# Nanobody designs against a BlaI family transcriptional regulator

The target was a BlaI family transcriptional regulator from an Oscillospiraceae bacterium.

Target sequence: MKQVKISDAELVLMERIWAKEGIRAAQLVQLEKEEMGWSRNTTYTLLTRMVEKGIIRRDEPGFCCTALISKEQVRAGQTHTLIEKLYEGSRQMFLASFLKSEKISAKELEEIRRMIEEDEK

Starting nanobody, numbered sequentially along the chain: QVKLQESGGGLVQPGGSLRLSCASSVPVSSISLMGWYRQAPGKQRELVAGILQDGRPSYADSVKGRFTISRDDAKNTVFLQMNSLTTEDTAVYYCNAQELRGLWIDQYWGQGTQVTVSS

Predicted structure:
Amino acid sequence: MKQVKISDAELVLMERIWAKEGIRAAQLVQLEKEEMGWSRNTTYTLLTRMVEKGIIRRDEPGFCCTALISKEQVRAGQTHTLIEKLYEGSRQMFLASFLKSEKISAKELEEIRRMIEEDEK
Amino acid sequence: QVKLQESGGGLVQPGGSLRLSCASSVPVSSISLMGWYRQAPGKQRELVAGILQDGRPSYADSVKGRFTISRDDAKNTVFLQMNSLTTEDTAVYYCNAQELRGLWIDQYWGQGTQVTVSS
Repeated sequence: MKQVKISDAELVLMERIWAKEGIRAAQLVQLEKEEMGWSRNTTYTLLTRMVEKGIIRRDEPGFCCTALISKEQVRAGQTHTLIEKLYEGSRQMFLASFLKSEKISAKELEEIRRMIEEDEK
Repeated sequence: QVKLQESGGGLVQPGGSLRLSCASSVPVSSISLMGWYRQAPGKQRELVAGILQDGRPSYADSVKGRFTISRDDAKNTVFLQMNSLTTEDTAVYYCNAQELRGLWIDQYWGQGTQVTVSS
């Protein structure tokens, strides 16, 4: 078993790729030069690492990027980590704190309940 | 903790077909991403095909239209059907599973199965 991490920099690129599947590396270079100040070499190095990690696929011509993991998968993992680190692993503590701080209405609670029941079946 | 066992490799003539299997010790439906990699002598390991947890496949350009990845949740097995094989497909094929835990990726590899395409 080998552990690797999606770096913060790689996550910046993943967000772009999730937003536009098949986006070209040249487009990513331009976006990240403007947003992050990254050189062309920095962006290409990150993309190459992401291919090696198996989280994106490179297609030719043009180094077109396709995500191999979904935003939902990463979101679920991040939520789990938050619950472990800040709520002692308690999903109940997390939900109670969230519902309390966000002042969720009775209407919203009913909508959330309905959504959960549909997924359970 | 995830154990992967490949099978189905062998010797085949150009134009022939093989079907690789990868049995998993955990439900394949629970794994974030599974895939097949291959490594020819003197070359770097390359991704051949992947299948997402939701069943969506992806393929390297060099195998599109010839290879098909699929998943059988009841058998906890991922398959790679390889058609129209050429000598360029000769390699050790590795099954790979990835589990996401936050921004961490736990990667698991099988021991590999040899595919040889030779006349």

All complexes were modelled, and the binding outcomes are predictions drawn from them rather than measurements.

## Design 1: I105V/Y108P

The I105V/Y108P change was predicted to hurt binding badly. In the binder's CDR3, Ile105 had formed a backbone hydrogen bond with target Val4 and nestled against Val4 and Ile6, while Tyr108 rested on target Met1. The variant could not be placed reliably. Valine's shorter reach or proline's constraint on the backbone might have been responsible. The starting sequence remained the working design.

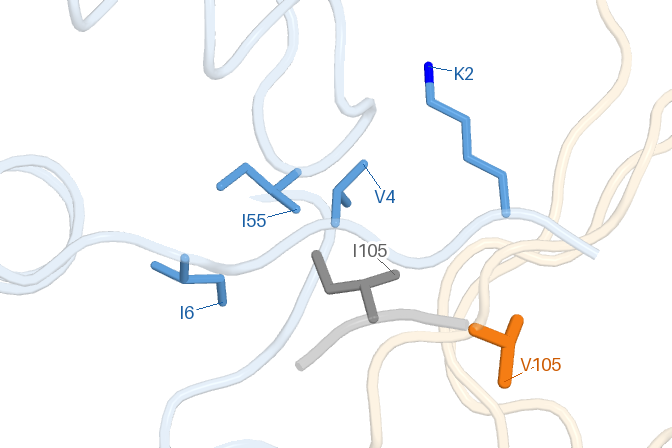
I105V laid onto the earlier pose, with the old side chain gray, the new one orange, and target Lys2, Val4, Ile6 and Ile55 blue. Dashes in these pictures mark polar contacts in a single prediction; the text follows the consensus of the predictions, so the two can differ.

## Design 2: G102H/I105E

G102H/I105E came next, and greatly worsened predicted binding. CDR3 residue Gly102 had made a backbone hydrogen bond with target Gly77, a close approach that may leave little room for histidine. Glutamate at 105 would also bring a charge against the target's hydrophobic Val4 and Ile6. With no dependable model of the complex, neither explanation could be singled out, and both changes were dropped.

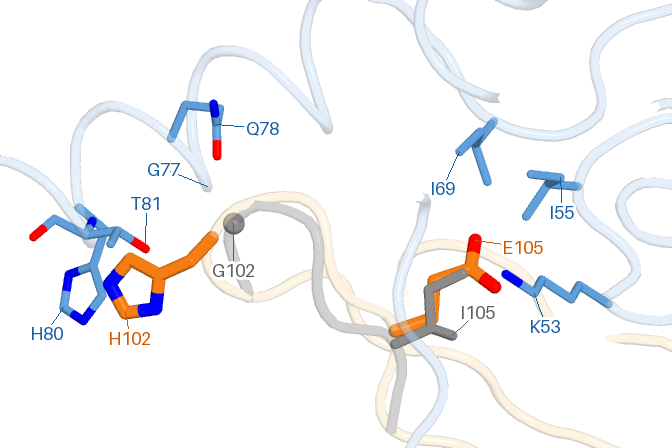
G102H/I105E laid onto the earlier pose, with target residues including Ile55, Gly77 and Thr81.

## Design 3: Y59K/I105E

For the Y59K/I105E variant, the predicted verdict was a severely impaired binder. Its position on the target was uncertain, and it was discarded. Tyr59 in CDR2 had hydrogen-bonded to target Arg57 through its backbone. Lysine could keep that bond in principle, but would add positive charge near the arginine. I105E, shared with the previous design, was a plausible culprit, though it was never tested alone.

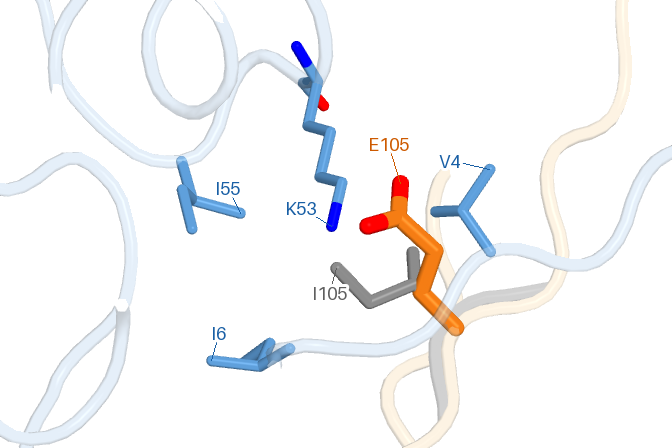
I105E laid onto the earlier pose, with target Val4, Ile6, Lys53 and Ile55.

## Design 4: S58R/G102D

The S58R/G102D change was predicted to hurt binding. Ser58 in CDR2 had only grazed target Arg57 and Leu68. Arginine there might be repelled by Arg57, while aspartate at binder position 102 might crowd the backbone bond to target Gly77. No trustworthy binding arrangement emerged to distinguish these possibilities, and the working design stood.

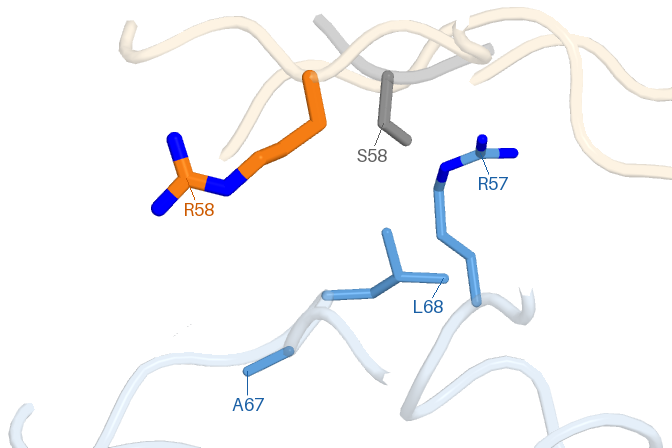
S58R with target Arg57, Ala67 and Leu68.

## Design 5: Q53E

Q53E on its own sharply worsened predicted binding. The binder's Gln53, in CDR2, had merely brushed target Gln73, yet swapping its amide for a similarly sized carboxylate left the complex unresolved. So faint a contact did not explain so large a loss. Gln53 was kept.

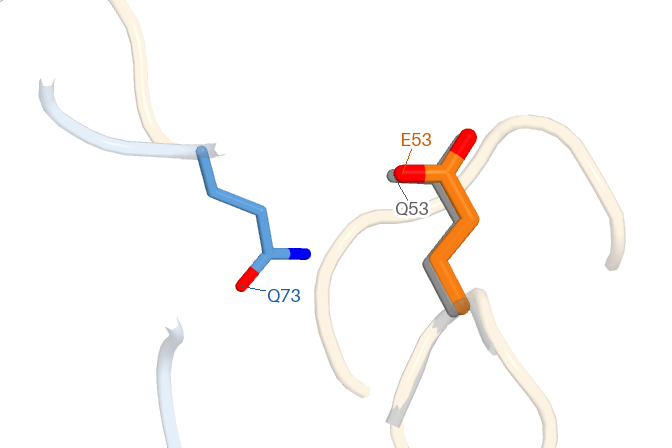
Q53E laid onto the earlier pose, with target Gln73.

## Design 6: Q107N

The Q107N variant was predicted to be a much poorer binder. Gln107 in CDR3 had paired its backbone with target Lys2, leaned on Val4 and hydrogen-bonded to the backbone of target Lys53. Asparagine offers the same amide on a chain one carbon shorter, yet the variant found no convincing placement. Glutamine's reach therefore seemed to matter, and it was retained.

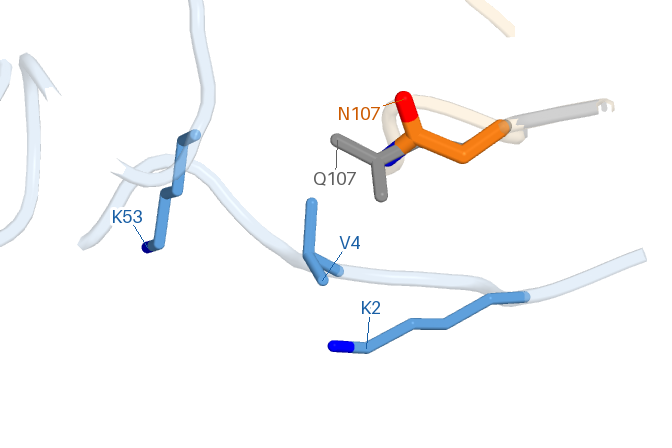
Q107N laid onto the earlier pose, with target Lys2, Val4 and Lys53.

## Design 7: L52W/Q107W

The L52W/Q107W change was expected to damage binding heavily, and it was dropped. Leu52 in CDR2 had lain against target Leu68 and Ile69. With both tryptophans present, the model could not settle on a complex. Losing the amide that linked binder Gln107 to the backbone of target Lys53 could have been enough, so the result said little about position 52.

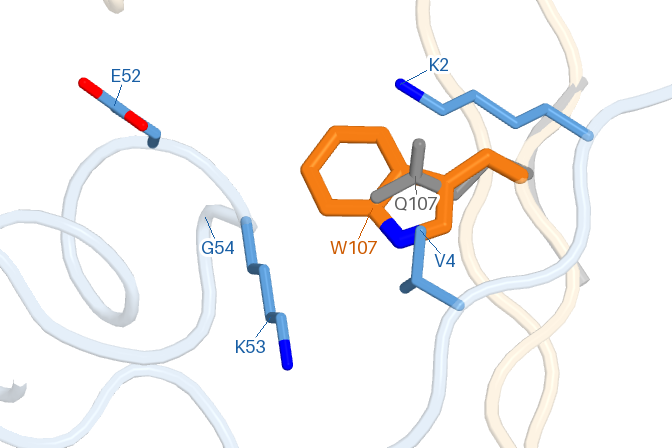
Q107W laid onto the earlier pose, with target Lys2, Val4, Glu52, Lys53 and Gly54.

## Design 8: L103F

L103F, taken alone, greatly weakened predicted binding. Leu103 in CDR3 had sat among target Lys5, Ile6, Leu11 and Gln78, with its backbone hydrogen-bonded to Ile6. Phenylalanine is also hydrophobic, but the variant had no reliable fit. The larger, rigid ring probably did not suit a space that accommodated branched leucine. Leu103 stayed.

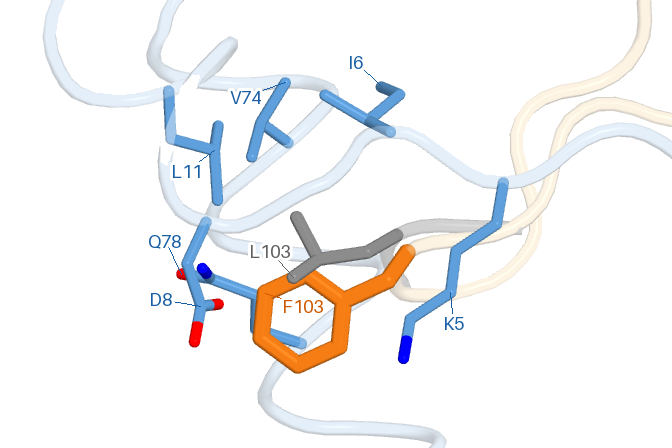
L103F with target residues including Lys5, Ile6, Leu11 and Gln78.

## Design 9: Q98G/D106T

For Q98G/D106T, the prediction was a roughly equivalent binder. In CDR3, Gln98 had hydrogen-bonded to the backbone of target Lys53, whereas glycine held no lasting contact. Thr106 still lay against target Met1 but lacked the aspartate's hydrogen bond to target Gln3. Binder Leu100 also slipped off target Ile69. The lost hydrogen bonds appeared dispensable, although opposing effects could have cancelled. The pair was not adopted.

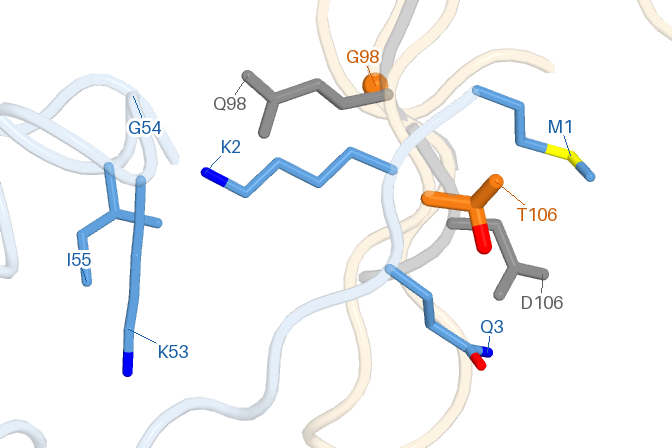
Q98G/D106T with target residues including Met1, Gln3 and Lys53.

## Design 10: L33M/Y108T

The L33M/Y108T change was predicted to be about neutral for binding. In CDR1, Met33 covered target Leu68 as leucine had, one hydrophobic chain standing in for another. Thr108 only skimmed target Met1, where tyrosine had made fuller contact, and binder Leu52 lost its contact with target Ile69. The aromatic ring at 108 thus seemed unnecessary in this combination. The working design was unchanged.

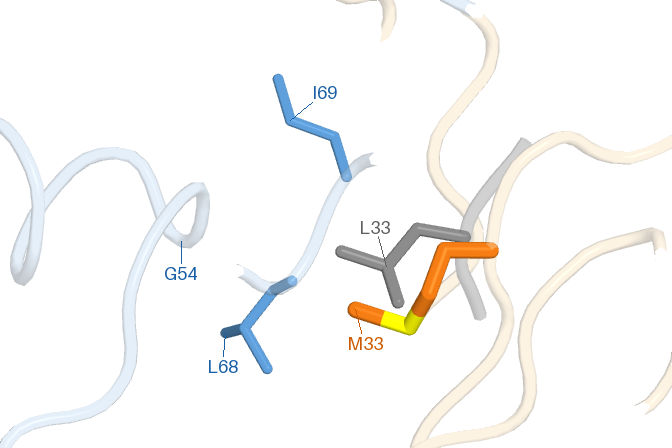
L33M with target Gly54, Leu68 and Ile69.

## Design 11: Q98Y/G102E

With Q98Y/G102E, predicted binding worsened drastically. Binder residues Gln98 and Gly102 had hydrogen-bonded to the backbone of target Lys53 and Gly77, respectively; the variant gave no credible complex and was discarded. Since Gln98 had been removed without evident cost in Design 9, tyrosine's bulk or the loss of glycine was the likelier cause. Every replacement of Gly102 had fared poorly, though always alongside another change.

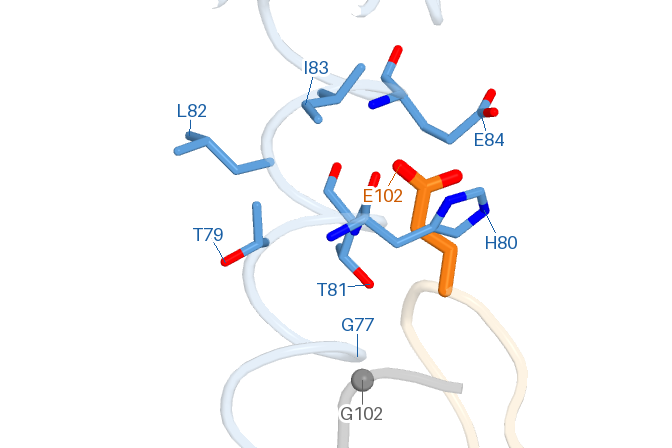
G102E laid onto the earlier pose, with target residues including Gly77, His80, Thr81 and Glu84.

## Design 12: Q53N/W104E

The predicted verdict on Q53N/W104E was a far weaker binder, and neither change was kept. Trp104 in CDR3 had spread across target Gln3, Val4 and Lys5, a broad surface that glutamate would struggle to cover. However, binder Gln53 had already proved sensitive despite its faint contact with target Gln73. The variant's placement was unreliable, and either change could have been responsible.

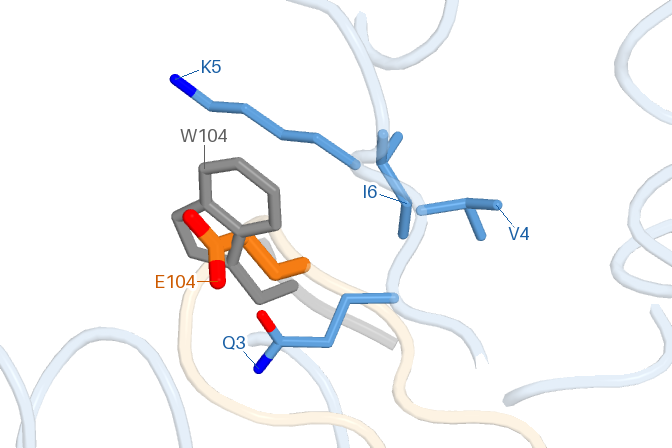
W104E laid onto the earlier pose, with target Gln3, Val4, Lys5 and Ile6.

## Design 13: S58T

The S58T change was predicted to help binding. Where serine had been at the fringe of target Arg57 and Leu68, threonine hydrogen-bonded to Arg57 and pressed against Leu68. Its added methyl probably supplied nonpolar contact and helped orient the hydroxyl. The gain came despite binder Leu52 losing contact with target Ile69. This became the working design.

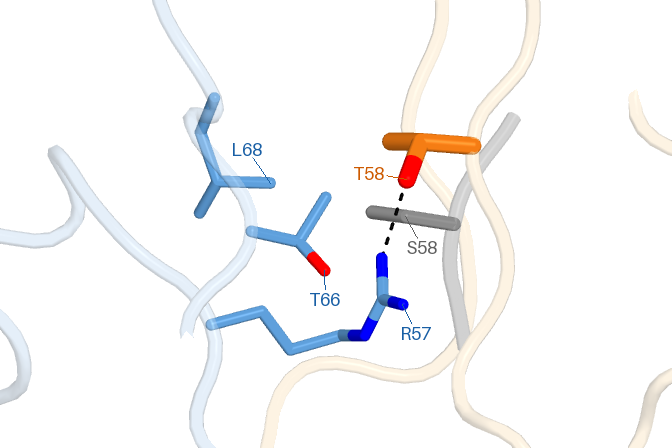
S58T with target Arg57, Thr66 and Leu68.

## Design 14: R101H

R101H left predicted binding much as it was. Arg101 in CDR3 had touched target Gln3 and Thr81 only lightly, and histidine made no persistent contact. Binder Leu103 also drew away from target Lys5. Position 101 appeared to contribute little directly, and the working design kept its arginine.

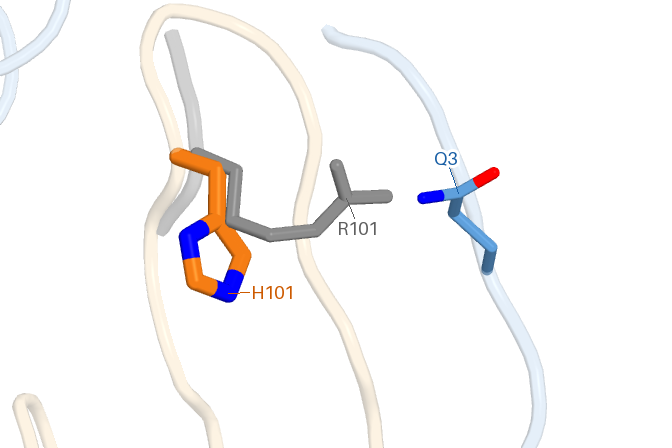
R101H with target Gln3.

## Design 15: L52R/D106T

The L52R/D106T variant was predicted to be an improved binder. In the working design, Leu52 had only skirted target Leu68, Ser70 and Gln73; arginine did likewise and also brushed Ile69. Thr106 again kept the contact with target Met1 and gave up the hydrogen bond to Gln3. These contacts did not account for the gain, and neither change could be credited alone. Both joined S58T in the working design.

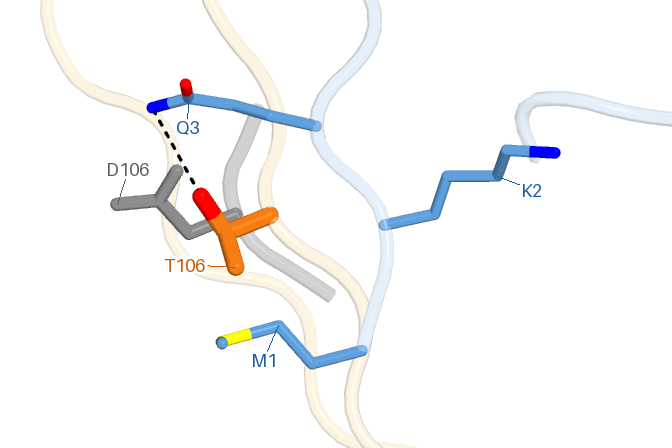
D106T with target Met1, Lys2 and Gln3.

## Design 16: R52Y/L100M

The R52Y/L100M change was predicted to strengthen binding. Tyr52 replaced arginine's glancing contacts by settling against target Leu68 and hydrogen-bonding to its backbone. In CDR3, Met100 kept leucine's contacts with target Gln73 and Val74 and extended to Ile6 and Ile69, plausibly because its longer, flexible chain could follow that hydrophobic surface.

Elsewhere, binder Ile105 gained contact with target Ile55. Binder Ser32 lost its backbone hydrogen bond to target Gln73, while binder Thr58 and Leu103 stopped resting against target Leu68 and Ile6, respectively. Either change, or both, could have supplied the net gain, and both entered the working design.

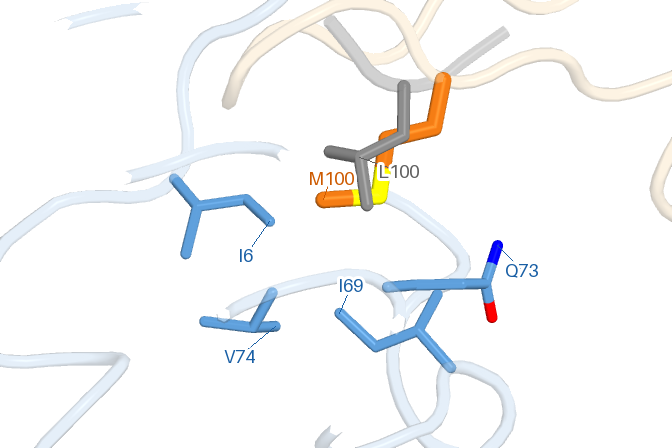
L100M with target Ile6, Ile69, Gln73 and Val74.

## Design 17: T58V

T58V severely worsened predicted binding. Valine resembles threonine in shape but has a methyl in place of the hydroxyl. It lay against target Leu68 and lost the hydrogen bond to target Arg57. The binder's framework Asp61 also lost its salt bridge with Arg57, along with its backbone hydrogen bond and close contact with target Asp59. A new bond from binder Tyr52 to the backbone of target Ala67 did not compensate. The hydroxyl apparently helped organize this polar network, and Thr58 was kept.

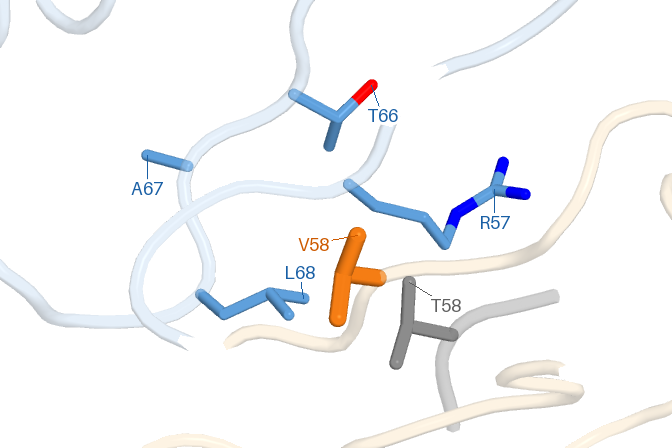
T58V with target Arg57, Thr66, Ala67 and Leu68.

## The final design

Design 16 was the best overall, carrying L52Y/S58T/L100M/D106T relative to the start. It had a confidently modelled interface and was predicted to bind far better than the starting nanobody.

Final sequence: QVKLQESGGGLVQPGGSLRLSCASSVPVSSISLMGWYRQAPGKQRELVAGIYQDGRPTYADSVKGRFTISRDDAKNTVFLQMNSLTTEDTAVYYCNAQEMRGLWITQYWGQGTQVTVSS

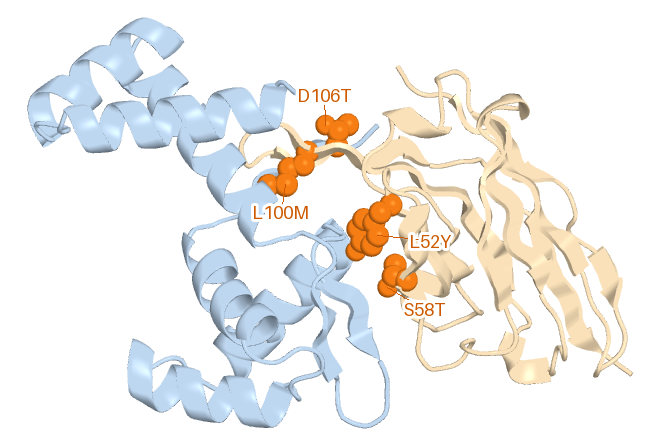
The whole final complex, with the target pale blue, the binder pale orange and the side chains that differ from the start as orange spheres.

## What the predictions favored

The predictions favored a CDR3 running along the target's N-terminal strand, with binder Leu103, Ile105 and Gln107 making backbone hydrogen bonds to target Ile6, Val4 and Lys2. Side-chain shape mattered there: leucine was preferred to phenylalanine at 103, and glutamine to asparagine at 107. Paired changes gave weaker support for keeping a glycine at 102, a broad aromatic at 104 and a hydrophobic isoleucine at 105.

Around target Arg57, the models favored threonine at binder position 58, offering both a hydroxyl and a methyl, accompanied by the Tyr59 backbone bond and the Asp61 salt bridge. Tyrosine at binder position 52 and methionine at 100 were favored as a pair, the first providing a ring and a hydrogen bond at target Leu68, the second a flexible chain across target Ile6, Ile69 and Val74. Binder positions 33, 98, 101, 106 and 108 tolerated at least some substitution.

The clearest changes to avoid were Q53E, T58V, L103F and Q107N, each conservative in appearance and each predicted to be very costly alone. Designs with acidic residues at binder positions 102, 104 or 105, added positive charge near target Arg57, or proline at binder position 108 were also disfavored, although those changes were never isolated.